The starting design is a nanobody that rests its CDR2 and CDR3 loops against a mostly helical face of a RapZ C-terminal domain-containing protein from Brucella.

Target sequence: MGLVMYKIMSFGFKYSRPRDIAVIDVRDMRNPHNNMRLRPLTGKDKAVQEFVRKDAQYEQIFDSAAHKLNETGSLAFGCLGGRHRSVAMAELLAAYLRSRGQEVLVIHRELGRFNSPIS

Starting design: QVQLVETGGGLVQAGGSLRLSCAASGSPISKYTMGWFRQAPGKEREFVATISYVFDIEYYADSVKGRFTISRDNGKNMVYLQMHSLKPEDTAIYYCAARRGGFSRRPSDYDYWGQGTQVTVSS

A model of the two together, with the target as the first chain:
């Protein structure tokens, strides 16, 4: 009896690309930075997640990500800065999988816990 | 190669409910994204709902969200469309479809189709 632990990472392309993990590039999605209320938030905030869910590409990206995750057990979403779109996609996919009883590890590489307080 | 046969269509009053069934044979549906499409006279075939084989992710057209539910039973090789709160605008031939890839709203991306079942919603 095996327990599957899925891993979903978010990162920013302006930093190094992660190794040995499938990458889903979400830079073509609308940038939350164009909304003054969303700009200071991250993809962990529900407002950013709702903005991302309304993107015309959302369903295709979500489905492609789910298929890749099922195939390989892990994946990484990348946007330019690694704070909005990639984080939101990771949170949304993880929330869905958890609602279906799956165990999911989420790592947001560019958020504070990843980019410790040197900055 | 999969063959699909829809049943459960009929005439129903507005506000009513119907359940469509799609029986698949030839291959297990567990490896397919299954969908329902519909076509009203003089119109193009349009997306209604799909269920991805990966994590059973469901996708719906905006016009049917909250009223229709897609489901599947891999053990019986069946796909269902439960329709509630039916409107005259839902009148169409409903088609079951299958593809090997992930989610798509485009009929042209689906390789296998049933013959369709008529749904007529009277006012």
């Amino acid at each position: 009896m095996g327990l599957v632990m899925y891993k979903i990472m978010s990162f920013g392309f302006k930093y190094s690309r992660p190794r040995d993990i499938a990458v889903i590039d979400v830079r073509d999605m609308r940038n939350p930075h164009n909304n003054m209320r969303l700009r200071p938030l991250t993809g962990k905030d529900k407002a950013v997640q709702e903005f991302v869910r309304k993107d015309a590409q959302y369903e295709q990206i979500f489905d492609s990500a789910a298929h890749k995750l099922n195939e390989t057990g892990s994946l990484a979403f990348g946007c330019l800065g690694g704070r909005h779109r990639s984080v939101a996609m990771a949170e949304l996919l993880a929330a869905y999988l958890r609602s279906r009883g799956q165990e999911v590890l989420v790592i947001h590489r560019e958020l504070g816990r990843f980019n410790s307080p040197i900055s | 190669q999969v063959q699909l046969v829809e049943t459960g269509g009929g005439l129903v009053q507005a506000g009513g409910s119907l359940r469509l069934s799609c029986a698949a044979s030839g291959s297990p549906i567990s490896k397919y994204t299954m969908g329902w499409f519909r076509q009203a006279p003089g119109k193009e075939r349009e997306f209604v709902a799909t269920i991805s084989y990966v994590f059973d992710i469901e996708y719906y057209a905006d016009s049917v969200k909250g009223r229709f539910t897609i489901s599947r039973d891999n053990g019986k090789n069946m796909v269902y469309l439960q329709m509630h709160s039916l409107k005259p605008e839902d009148t169409a031939i409903y088609y079951c479809a299958a593809r090997r890839g992930g989610f798509s709203r485009r009929p042209s991306d689906y390789d296998y189709w049933g013959q369709g079942t008529q749904v007529t919603v009277s006012s």

Residues are numbered sequentially along each chain, not by an antibody scheme. CDR2 supplies most of the interface, covering target residues that include Phe62, Asp63, Ala66, His67 and Tyr96, while CDR3 meets the target's Glu59, Gln60 and Asp63. All structures here, and the binding outcomes drawn from them, are computed rather than measured. Each variant is made from and compared with the parent sequence, the best design so far.

## Variant 1: R105H

Binder Arg105, in CDR3, forms a salt bridge with target Glu59. True or false: R105H would favor binding?

False; it is predicted to disfavor binding, and the parent stays. His105 makes no lasting target contact, probably because histidine is too short and too seldom charged to replace arginine.

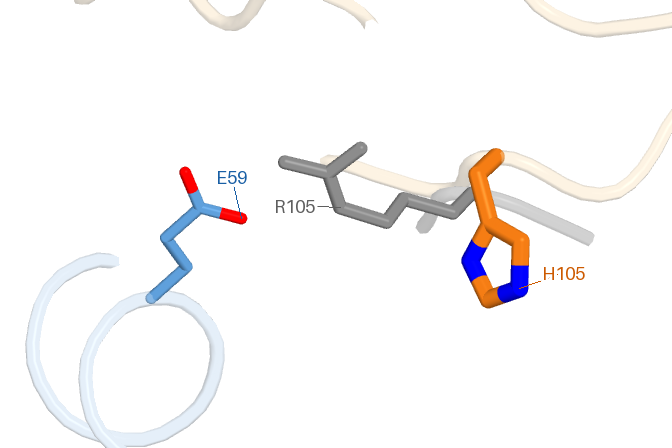
R105H beside target Glu59, with the old side chain gray, the new one orange and the target's residues blue. Throughout, dashed lines are the polar contacts of just the one model drawn; some don't hold up in repeat predictions, and the text doesn't count them.

## Variant 2: V54T and F103V

Binder Val54, in CDR2, lies against target Ala66, His67 and Asn70; Phe103, in CDR3, covers target Glu59, Gln60 and Asp63. How does predicted affinity change with V54T and F103V?

It falls sharply, and both are dropped. Thr54 keeps valine's contacts, but Val103 holds only target Asp63, which binder Tyr59 releases. Losing the ring may be costly, though neither substitution is isolated.

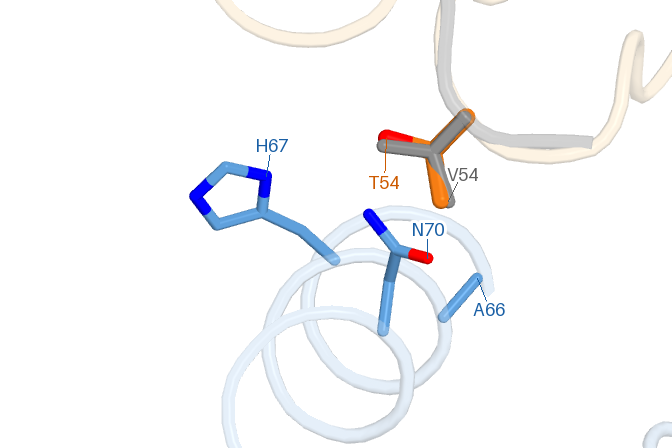
V54T with target Ala66, His67 and Asn70.

## Variant 3: D56N

Binder Asp56, in CDR2, has a backbone hydrogen bond with target Tyr96 and a salt bridge with target Arg100. What would D56N do to target engagement?

Probably nothing, the prediction says, so the parent stays. Neutral Asn56 keeps the backbone bond without the salt bridge, suggesting that this charge is dispensable.

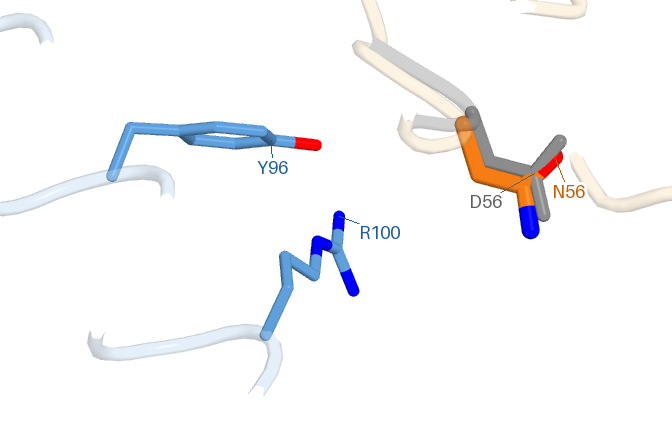
D56N with target Tyr96 and Arg100.

## Variant 4: F55L and S104L

Binder Phe55, in CDR2, nestles among target Tyr6, Ala66, Asn70, Leu97 and Gln102; Ser104, in CDR3, has no steady partner. Do F55L and S104L make the binder stickier?

No, it is predicted to be far less sticky, and neither is kept. The binder cannot be placed reliably, so its contacts are unknown. Leucine may underfill the ring's space.

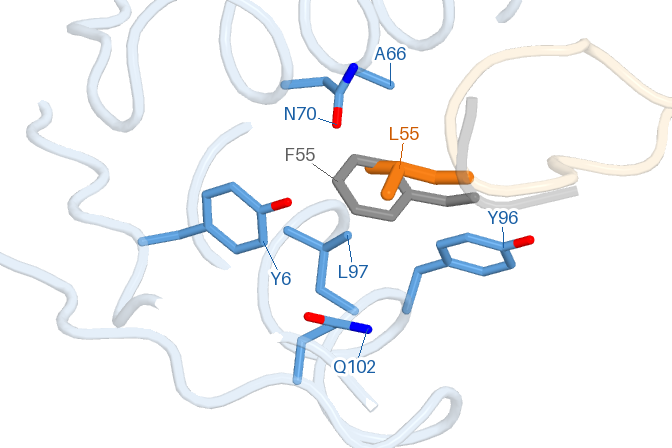
F55L amid target Tyr6, Ala66, Asn70 and Leu97.

## Variant 5: Y53E and V54T

Binder Tyr53 and Val54, neighbors in CDR2, both lean on target His67. True or false: Y53E with V54T would favor binding?

False; the pair is expected to disfavor binding and is discarded. Glu53 only grazes target His67, while Thr54 hydrogen-bonds to it but leaves target Ala66. The new bond apparently does not repay the lost packing.

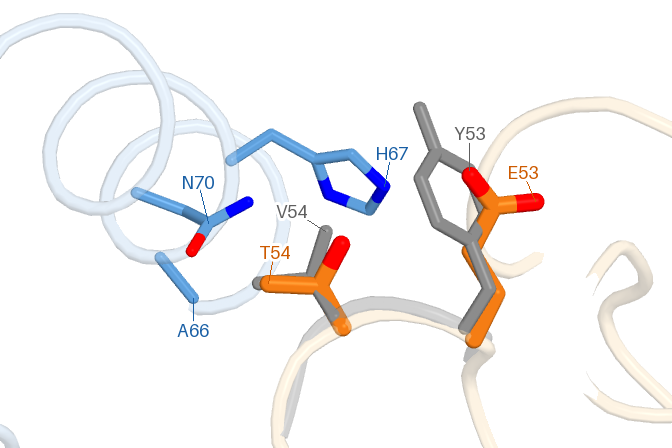
Y53E and V54T with target Ala66, His67 and Asn70.

## Variant 6: S52G and Y59W

Binder Ser52 and Tyr59, in CDR2, hydrogen-bond to target Asp63, and the tyrosine also rests on target Glu59. How does predicted affinity respond to S52G and Y59W?

It rises, and both enter the parent sequence. The two hydrogen bonds disappear, but Trp59 spreads over target Tyr58, Glu59 and Phe62. Target Arg100 switches its salt bridge from binder Asp56 to Glu58. Broader aromatic packing plausibly helps, though glycine's share is not separated.

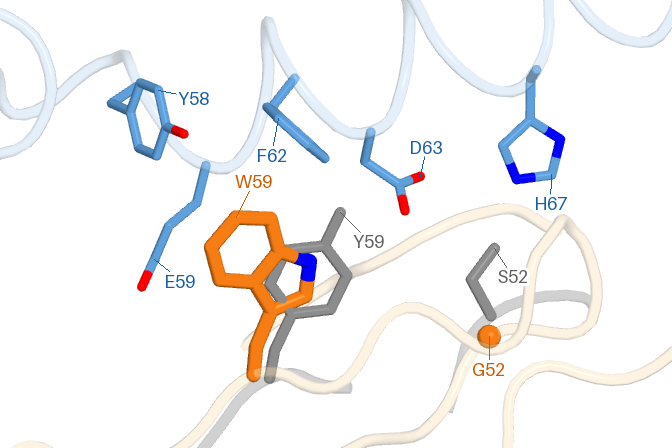
S52G and Y59W with target Tyr58, Glu59, Phe62 and Asp63.

## Variant 7: E58W

Binder Glu58, in CDR2, now pairs with target Arg100. What consequence would E58W have for engagement?

Weaker engagement is predicted, so Glu58 stays. Trp58 merely brushes target Tyr96, and binder Asp56 resumes the salt bridge. The large ring seems to find little to pack against in return for the lost charge.

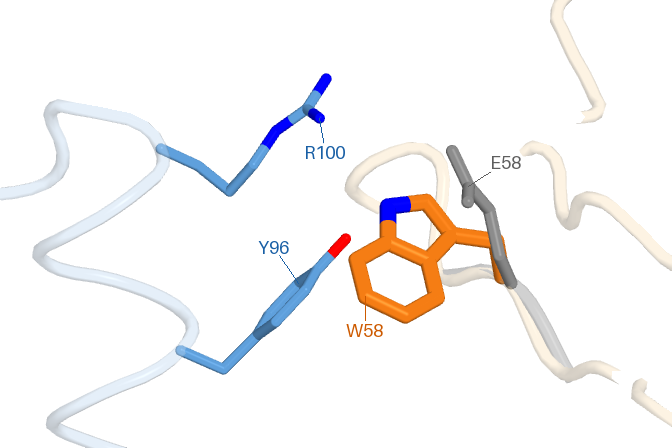
E58W with target Tyr96 and Arg100.

## Variant 8: V54E and F55I

Binder Val54 and Phe55 share the surface around target Ala66 and Asn70. Do V54E and F55I make the binder stickier?

No, it is modelled as much less sticky, and the parent stands. No dependable binding arrangement emerges. Burying a charge and removing a ring could each be harmful.

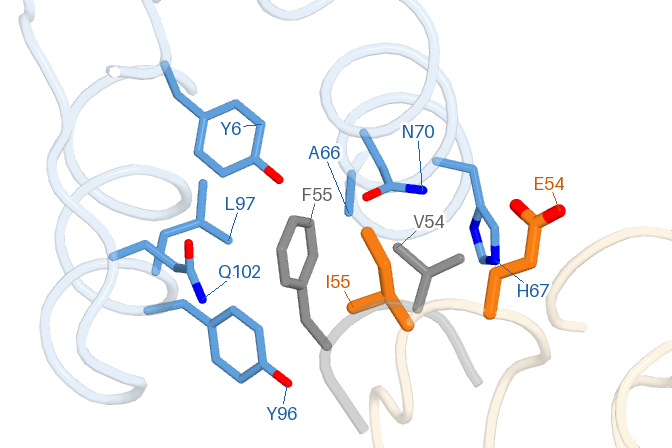
V54E and F55I with target Tyr6, Ala66, His67, Asn70 and Leu97.

## Variant 9: F103M

In this parent, binder Phe103 touches target Glu59 and Asp63, with a backbone hydrogen bond to the latter. True or false: F103M would favor binding?

False; it is predicted to disfavor binding strongly and is dropped. Met103 retains only the Asp63 contacts, and binder Trp59 loses target Tyr58 and Phe62. Here the rigid ring may brace Trp59 in a way flexible methionine cannot.

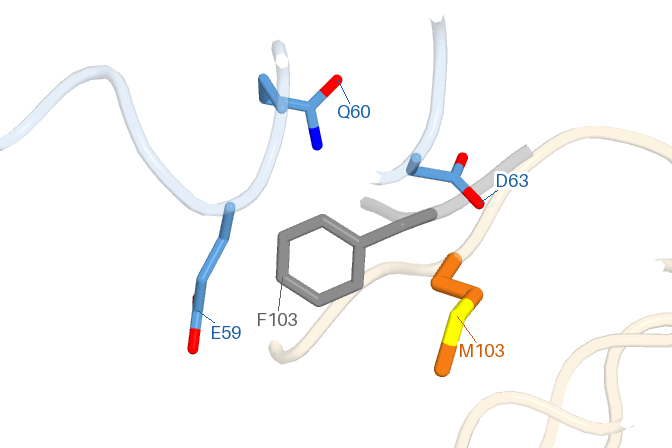
F103M with target Glu59, Gln60 and Asp63.

## Variant 10: V54L and I57L

Binder Val54 meets target Ala66, His67 and Asn70, while Ile57, also in CDR2, sits against target Phe62 and Tyr96. What happens to predicted affinity with V54L and I57L?

It falls steeply, and neither is kept. The modelled complex is too uncertain for contacts to explain why. Both substitutions preserve hydrophobicity, so shape probably matters at one position or both.

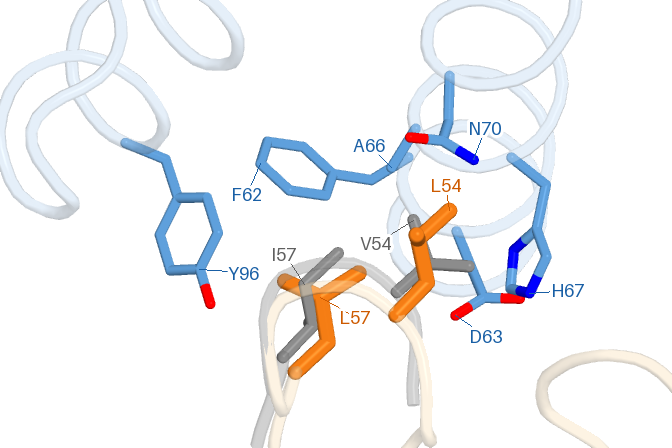
V54L and I57L with target Phe62, Ala66, His67, Asn70 and Tyr96.

## Variant 11: V54Y

Binder Val54 still rests on target Ala66, His67 and Asn70. How would V54Y affect engagement?

Stronger engagement is predicted, and Tyr54 joins the parent sequence. It keeps those contacts while also packing against and hydrogen-bonding to target Asp63. Elsewhere, binder Tyr53 and Trp59 gain hydrogen bonds to target His67 and Asp63 respectively, and target Arg100 returns to binder Asp56. Tyrosine likely suits this spot because its ring covers the helix while its hydroxyl can reach the acid.

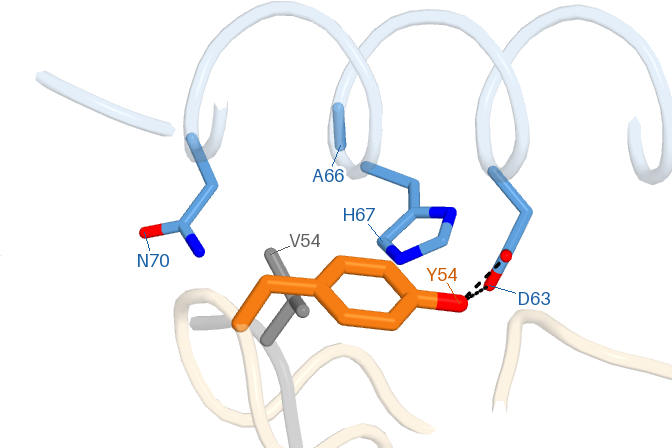
V54Y with target Asp63, Ala66, His67 and Asn70.

## Variant 12: F55L and G102L

Binder Phe55 occupies its pocket, with a backbone hydrogen bond to target Tyr96; Gly102, in CDR3, skims target Asp63 and His67. Do F55L and G102L make the binder stickier?

No, it is computed to be far less sticky, and both are discarded. Leu102 meets target His67, but Leu55 loses target Tyr6, Gln102 and the Tyr96 bond. A salt bridge from binder framework Lys65 to target Glu59 also goes. Leucine again looks too small at 55, although it is never tested alone.

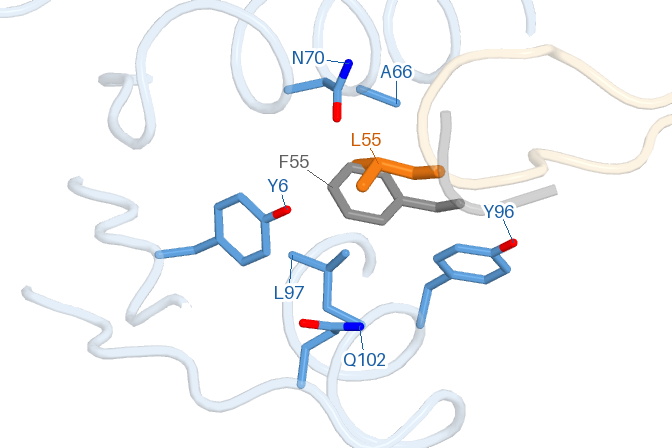
F55L with target Tyr6, Tyr96, Leu97 and Gln102.

## Variant 13: F55W and F103T

Binder Phe55 reaches target Tyr6, Ala66, Asn70, Leu97 and Gln102, while binder Phe103 now contacts only target Asp63. True or false: F55W with F103T would favor binding?

False; predicted binding is essentially unaffected, so the parent stays. Trp55 adds target Leu69 and Arg100, and Thr103 gains a hydrogen bond to target Asp63, but binder Asp56 and Lys65 lose their salt bridges. Gains and losses may cancel.

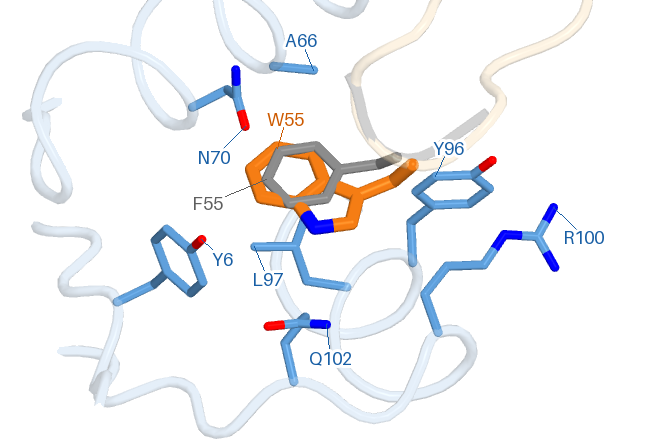
F55W with target Tyr6, Leu97, Arg100 and Gln102.

## Variant 14: Y53D and I57T

Binder Tyr53 lies on and hydrogen-bonds to target His67; binder Ile57 touches target Phe62 and Tyr96. How does predicted affinity change with Y53D and I57T?

It drops greatly, and the parent is retained. There is no trustworthy placement to inspect. Smaller, more polar side chains presumably cover these target rings poorly, but either substitution could be responsible.

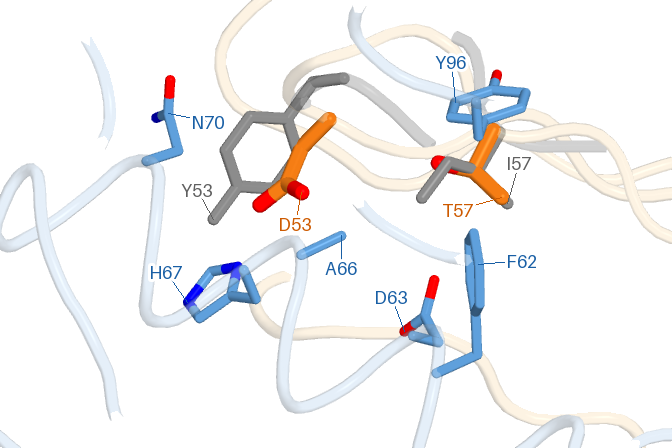
Y53D and I57T with target Phe62, His67 and Tyr96.

## Variant 15: G52S and F55W

Binder Gly52 has no persistent target contact, and binder Phe55 remains in the pocket by target Tyr6 and Leu97. What would G52S and F55W do to engagement?

Stronger engagement is expected, and both are carried forward. The restored Ser52 only brushes target Asp63. Trp55 keeps phenylalanine's contacts, adds packing against target Leu69 and Arg100, and gains a backbone hydrogen bond with the latter. This time the salt bridges survive. Fuller occupation of the pocket is a likely reason, though serine may also steady the loop.

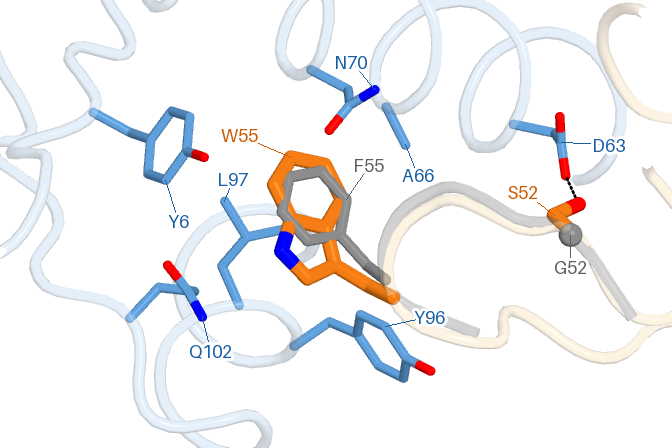
G52S and F55W with target Tyr6, Asp63, Tyr96 and Leu97.

## Variant 16: Y54I

Binder Tyr54 spans target Asp63, Ala66, His67 and Asn70. Does Y54I make the binder stickier?

No, it is predicted to be much less sticky, so Tyr54 stays. Ile54 loses target Asp63 while keeping the others. Binder Trp59 also stops packing against that aspartate, and binder Lys65 loses its salt bridge. This supports the inference that tyrosine's reach matters.

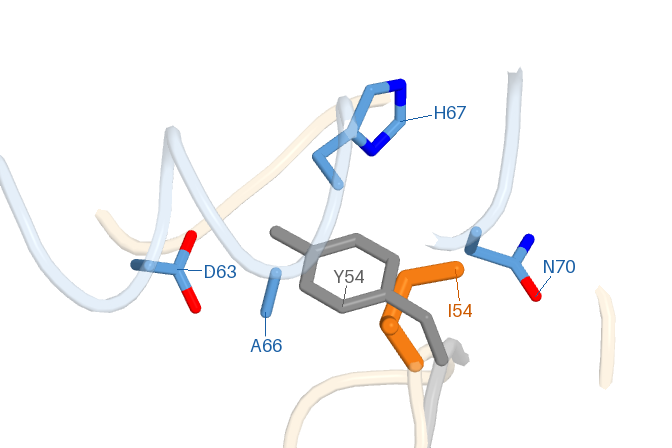
Y54I with target Asp63, Ala66, His67 and Asn70.

## What the target wants

The best design is variant 15, which differs from the start by V54Y, F55W and Y59W. It is predicted to bind far better, with a confidently modelled interface.

Final design: QVQLVETGGGLVQAGGSLRLSCAASGSPISKYTMGWFRQAPGKEREFVATISYYWDIEWYADSVKGRFTISRDNGKNMVYLQMHSLKPEDTAIYYCAARRGGFSRRPSDYDYWGQGTQVTVSS

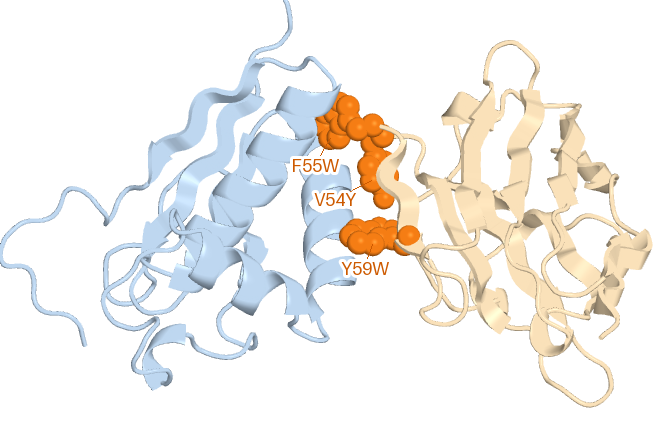
The final complex, with the target pale blue, the binder pale orange and the side chains that differ from the start as orange spheres.

The predictions favor an aromatic CDR2. Binder position 54 does best with tyrosine, which covers the helix and bonds to target Asp63. Position 55 suits a large ring, with tryptophan filling the pocket around target Tyr6, Leu69 and Leu97. Binder Trp59 and Ile57 cover target Phe62, and binder Tyr53 engages target His67.

In CDR3, the predictions favor arginine at 105 opposite target Glu59, and phenylalanine at 103, although threonine there is tolerated alongside Trp55. The charge on binder Asp56 appears optional, while Glu58 is preferred to tryptophan.

They argue against isoleucine at binder position 54, methionine at 103 and histidine at 105. Paired substitutions also warn, less specifically, against acids at 53 or 54, aliphatic side chains at 55, and replacing Ile57.